User: The target is regulatory protein RecX from Cannabaceae.

Target sequence: MENLINIKESSHGLSKLSMDRLFVQASKQWLRSRDAPKETRKTRIIRWLHYRGFSWDVISSIVKRLESSDPT

Starting nanobody: QVQLQESGGGLVQPGGSLRLSCTASESILFIPAIGWYRQISGKERELVARIETLSGSIDYSDSVKGRFTITRDNTKNTVYLQMNSLKRGDTAVYYCNARASRGRYSYDIWGQGTQVTVSS

Model: All structures and binding effects discussed here are computed rather than measured, so they could be mistaken.

User: Numbering each chain sequentially, what does L54Y+R102I do to the nanobody?

Model: Predicted affinity decreases sharply. In the starting design, our reference, CDR2's L54 rests against the target's I46, R47, H50 and W56, with a backbone hydrogen bond to R47, while CDR3's R102 only grazes the target's D57. The mutant has no reliable modelled pose. Tyrosine may be too bulky here, but the two effects cannot be separated.

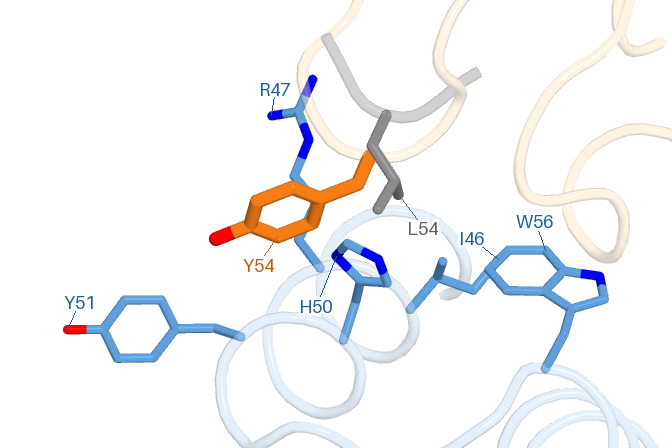
L54Y near target residues I46, R47, H50, Y51 and W56, with the old side chain gray, the new one orange and the target's residues blue. Here and below, any dashes link polar atoms that lie close in one sampled model; the description keeps to bonds found in a majority of the models.

User: What about L29K in CDR1?

Model: It is expected to reduce affinity. The binder's L29 lies against the target's K42 and I46, and with lysine the binding mode becomes uncertain. A positive charge beside K42 is a plausible cause.

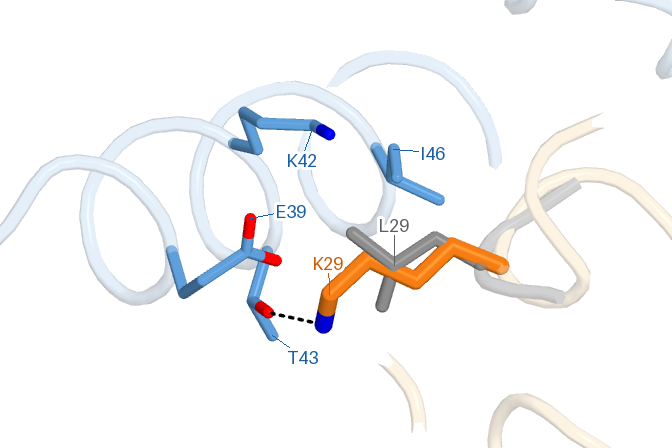
L29K with target residues E39, K42, T43 and I46.

User: And L29D+R104Y?

Model: Predicted affinity is essentially unchanged, so the reference stays. The binder's D29 forms a salt bridge with the target's K42, but leaves I46 and sits near the negative E39. In CDR3, R104 only brushes the target's S11, whereas Y104 lies against S10 and S11 and hydrogen-bonds to the S10 backbone. Gains and losses may cancel.

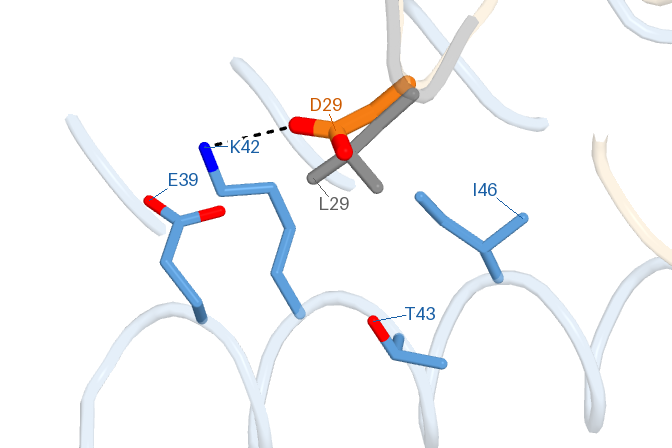
L29D with target residues E39, K42, T43 and I46.

User: How does L54I fare?

Model: The calculation favors it, and it becomes the reference. Like leucine, isoleucine touches the target's H50 and W56, but here it trades the I46 and R47 contacts for Y51. Branching closer to the backbone may fit this aromatic patch better.

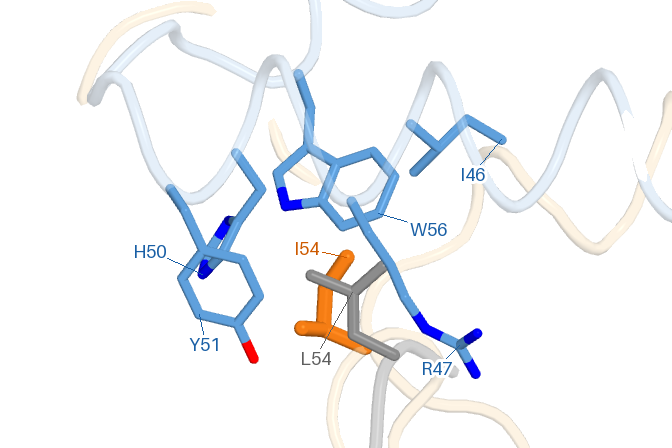
L54I with target residues I46, R47, H50, Y51 and W56.

User: What happens with P32I in CDR1?

Model: It is strongly disfavored by the calculation. The binder's P32 sits against the target's W56, and the mutant cannot be placed reliably. Proline restrains the backbone and pairs well with aromatic rings, and isoleucine may lose both advantages.

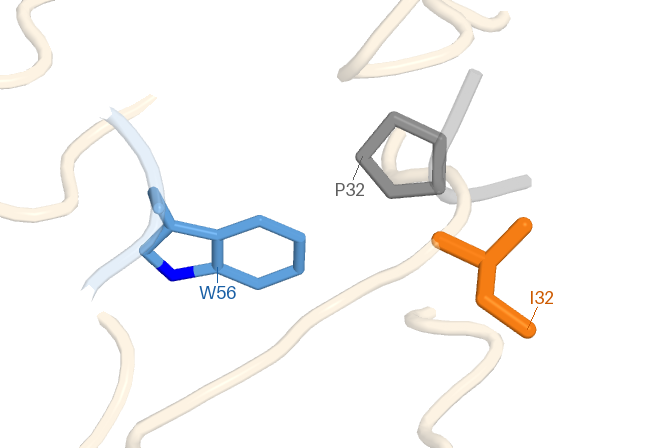
P32I beside the target's W56.

User: What does L29H+G103L do?

Model: Predicted affinity increases, and both replacements carry forward. The binder's H29 keeps leucine's contacts with the target's K42 and I46 and adds a hydrogen bond to E39. In CDR3, L103 makes the same backbone hydrogen bond to the target's D57 as glycine. The new bond suggests histidine matters more, though this pair alone cannot establish that.

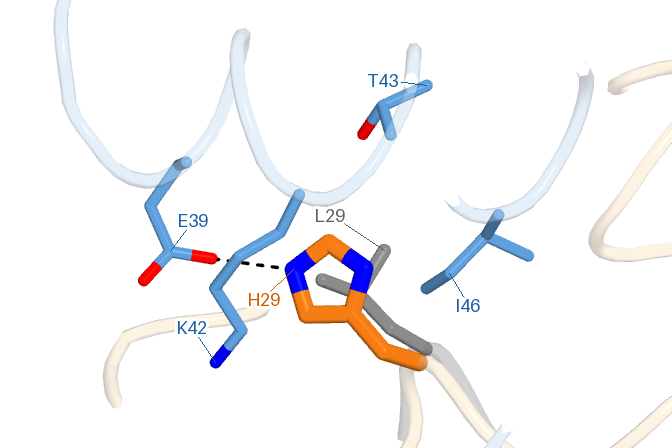
L29H with target residues E39, K42, T43 and I46.

User: And H29L+S101P?

Model: This mutant is expected to reduce affinity greatly, and it has no dependable pose. Leucine cannot make H29's hydrogen bond to the target's E39. Proline might also distort CDR3, where S101 touches the target's W56. Either could be responsible.

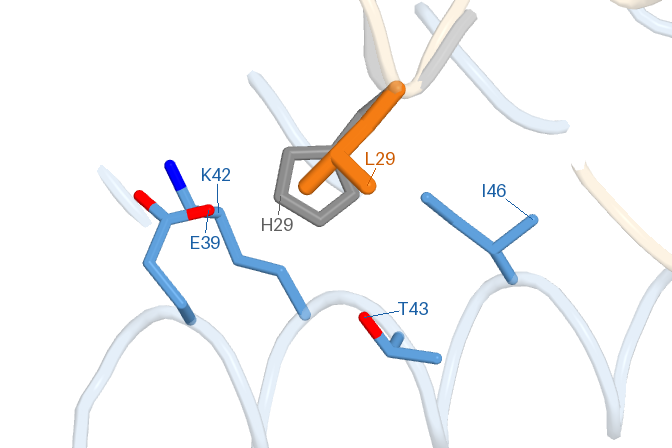
H29L with target residues E39, K42, T43 and I46.

User: What is the effect of S27D in CDR1?

Model: It is expected to enhance affinity and joins the reference. Serine hardly reaches the target's K42, whereas aspartate forms a salt bridge with it, which apparently outweighs the nearby negative E67. Other contacts shift too: the binder's H29 settles against the target's E39, F30 reaches I59, and framework N74 hydrogen-bonds to E39 as T75 loses touch with it.

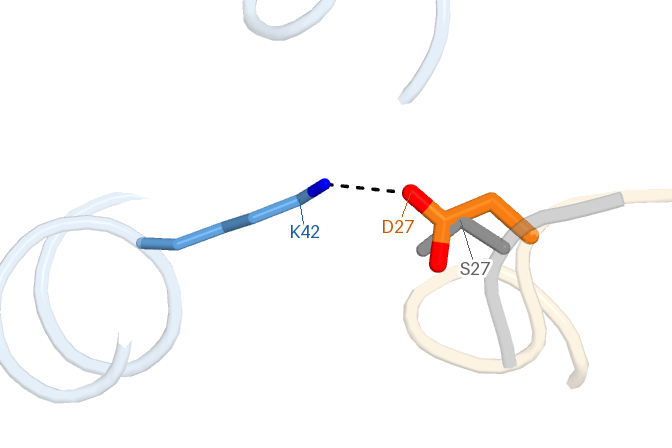
S27D beside the target's K42.

User: How about F30Y+S101R?

Model: Predicted affinity falls steeply. CDR1's F30 nestles among the target's I46, I59, S60, V63 and K64, and tyrosine keeps all but I59. The binder's R101 touches the target's W56 as serine does, and D27 moves away from the target's E67. These small shifts do not readily explain so large a drop, or show which replacement causes it.

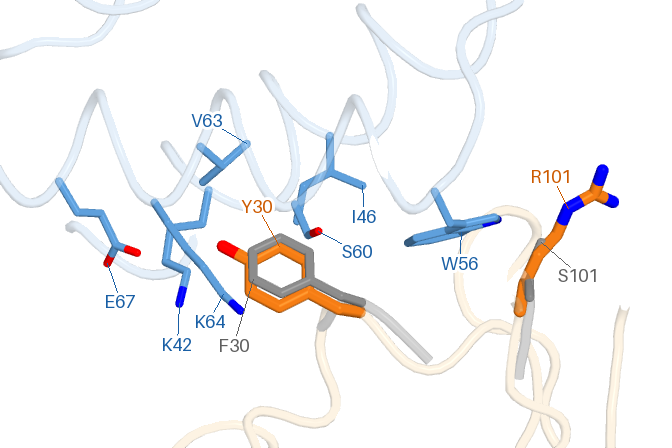
F30Y+S101R with target residues including I46, W56, S60, V63 and K64.

User: What about F30W+T53L?

Model: The calculation heavily disfavors this pair and finds no trustworthy pose. Tryptophan may overfill F30's site around the target's I46, I59 and V63. CDR2's T53 only skims the target's W56, but leucine there could also crowd the interface.

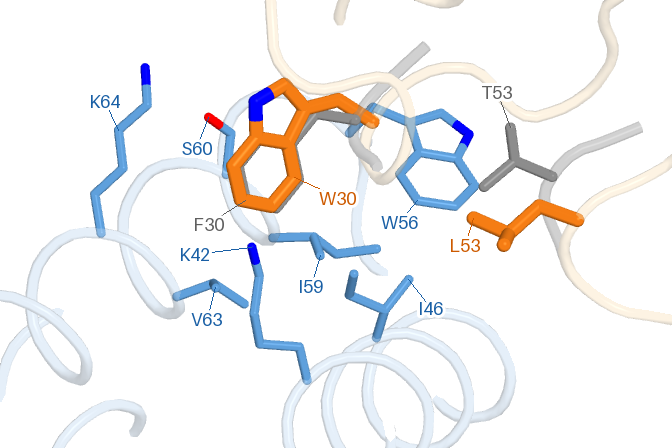
F30W+T53L with target residues including I46, W56, I59 and V63.

User: Does L103F change anything?

Model: Predicted affinity stays about level, and leucine remains. Both residues hydrogen-bond to the target's D57 through the backbone, and the ring finds no new partner.

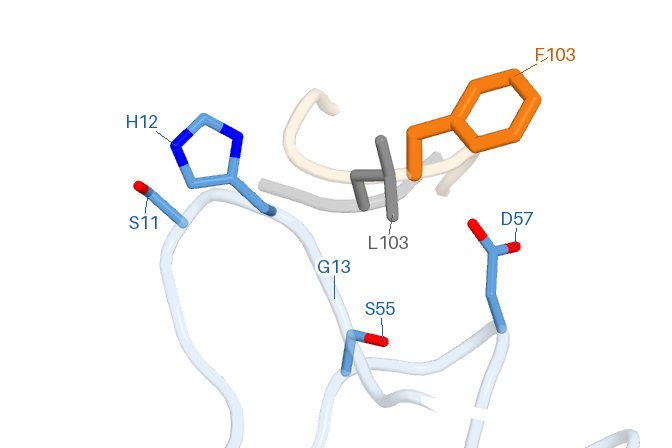
L103F with target residues S11, H12, G13, S55 and D57.

User: And I54N+R104F?

Model: A large decrease in affinity is predicted, with no credible pose. In the current reference, I54 contacts the target's I46, R47, H50, Y51 and W56, with a backbone hydrogen bond to R47. The binder's R104 now forms a salt bridge with the target's E9 and a hydrogen bond to the G53 backbone. Asparagine is probably too polar for the first site, and phenylalanine lacks the charge for the second, so both may contribute.

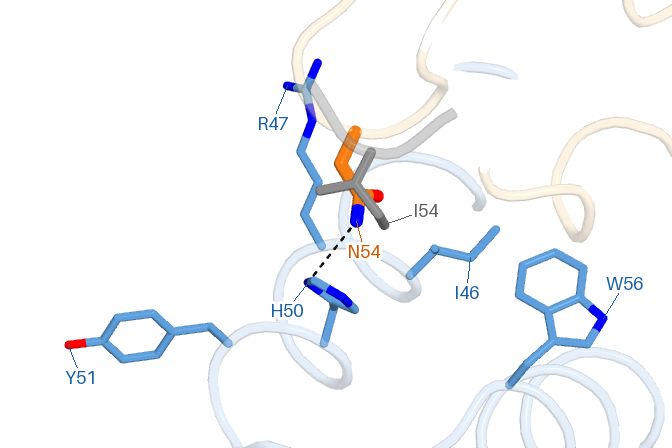
I54N with target residues I46, R47, H50, Y51 and W56.

User: What does L103K do?

Model: The calculation is indifferent to it, so it is not kept. The backbone hydrogen bond to the target's D57 persists, but lysine forms no salt bridge with that aspartate.

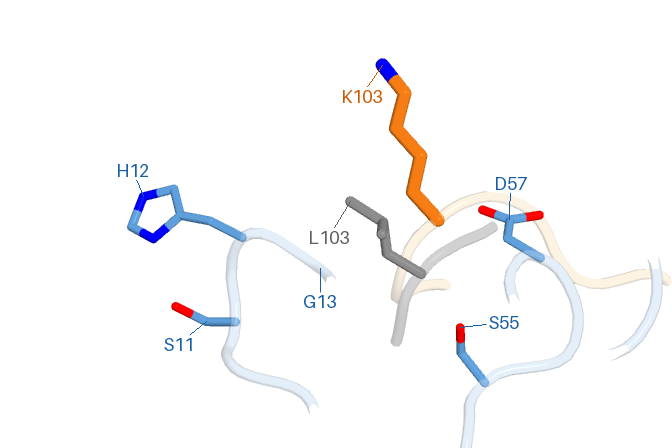
L103K with target residues S11, H12, G13, S55 and D57.

User: How does F30L compare?

Model: Predicted affinity decreases. Leucine still meets the target's I46, S60, V63 and K64, but misses I59. It is hydrophobic like phenylalanine, yet probably fills the site less completely than the ring does.

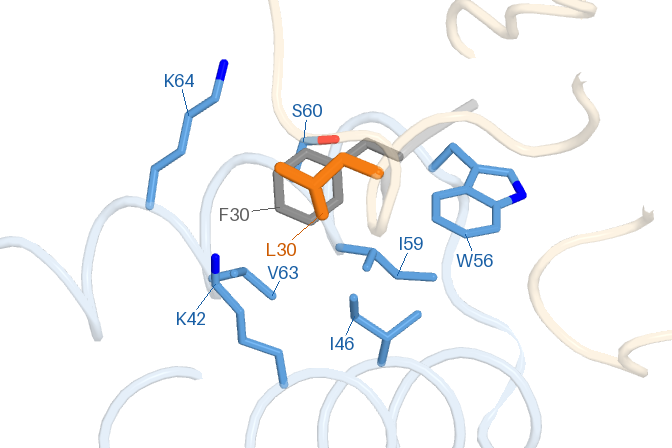
F30L with target residues including I46, I59, S60, V63 and K64.

User: What if L103G restores the glycine?

Model: No real change in affinity is expected, and the reference keeps leucine. The hydrogen bond to the target's D57 survives without any side chain. This suggests that histidine supplies the predicted gain of L29H+G103L.

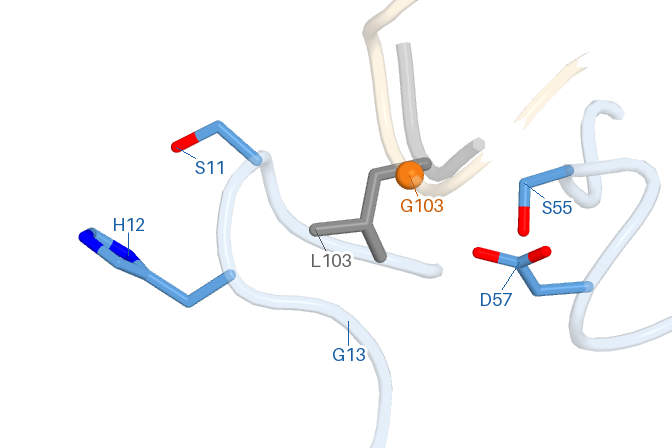
L103G with target residues S11, H12, G13, S55 and D57.

User: And H29L on its own?

Model: Predicted affinity drops sharply. Leucine touches only the target's K42, giving up I46 and all contact with E39, including the hydrogen bond. The binder's F30 also loses the target's I59, so histidine may help seat the whole loop. This reversal could account for the H29L+S101P result, leaving proline's own effect unknown.

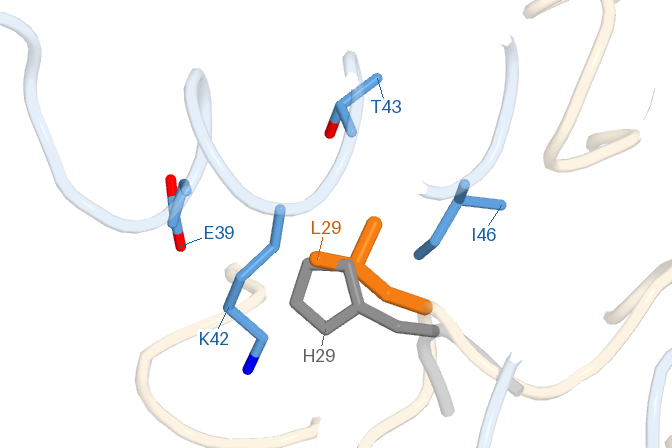
H29L with target residues E39, K42, T43 and I46.

User: What about R102K?

Model: It is neither favored nor disfavored by the calculation, and arginine stays. Both side chains are positive and make only marginal contact with the target's D57, so little changes.

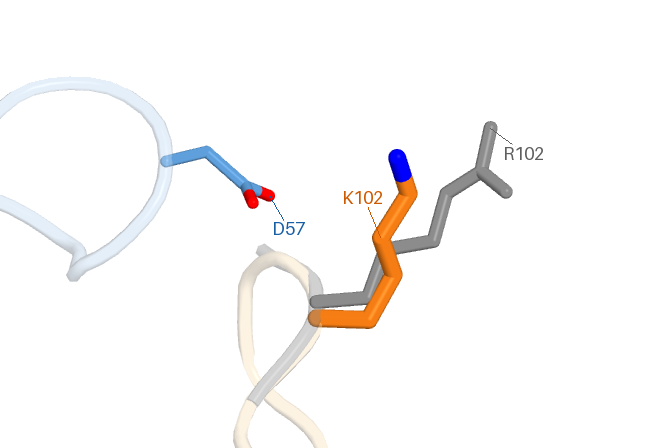
R102K beside the target's D57.

User: How does H29F+I54L fare?

Model: It is expected to reduce affinity substantially, and its pose is unresolved. Phenylalanine offers a ring but cannot hydrogen-bond to the target's E39, while I54L undoes a favored replacement beside the target's H50, Y51 and W56. Both plausibly cost something, in unknown shares.

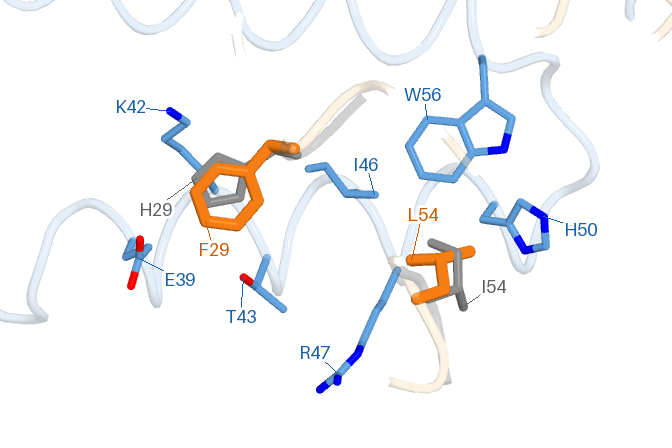
H29F+I54L with target residues including E39, K42, I46, H50 and W56.

User: And D27E?

Model: The calculation disfavors it. Glutamate keeps the salt bridge with the target's K42 and remains near E67. The binder's L103 gains contact with the target's D57, but F30 loses I59. The longer side chain may shift CDR1 slightly, so charge alone seems insufficient.

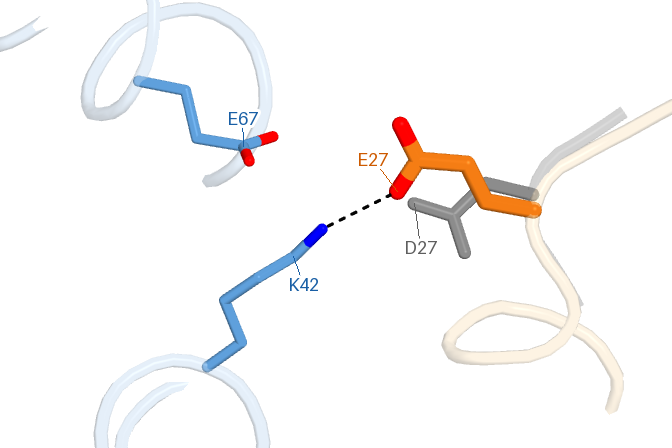
D27E with target residues K42 and E67.

User: Which design comes out best, and what does this target want from a binder?

Model: The best is S27D+L29H+L54I+G103L, with a confidently modelled interface and much higher predicted affinity than the start.

Its sequence: QVQLQESGGGLVQPGGSLRLSCTASEDIHFIPAIGWYRQISGKERELVARIETISGSIDYSDSVKGRFTITRDNTKNTVYLQMNSLKRGDTAVYYCNARASRLRYSYDIWGQGTQVTVSS

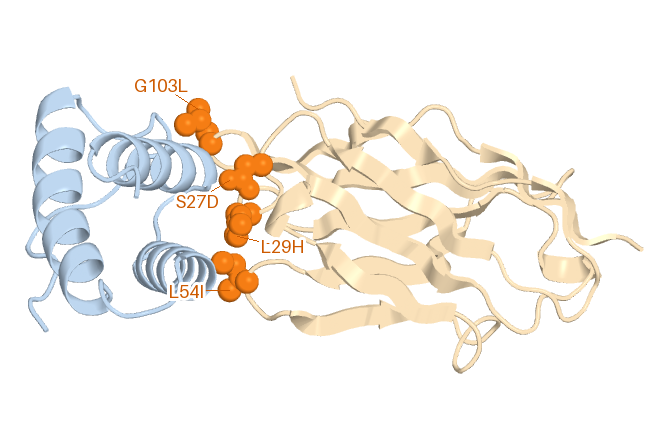
The final complex, with the target pale blue, the binder pale orange and the side chains that differ from the start as orange spheres.

In CDR1, the predictions favor a short acidic residue at 27 to pair with the target's K42, and histidine at 29 to hydrogen-bond to E39 while lying against K42 and I46. They favor phenylalanine at 30, filling the site around the target's I46, I59 and V63, and proline at 32 against W56. In CDR2, they favor isoleucine at 54, against the target's H50, Y51 and W56.

CDR3 tolerates lysine at 102 and varied side chains at 103, whose backbone holds the target's D57. The binder's S101 against W56 and R104 against E9 are reasonable to keep, though neither is changed alone.

The predictions argue against glutamate at 27, lysine or leucine at 29, leucine at 30 and isoleucine at 32. Larger aromatics at 30, and tyrosine or asparagine at 54, also look risky, but that evidence comes only from paired replacements.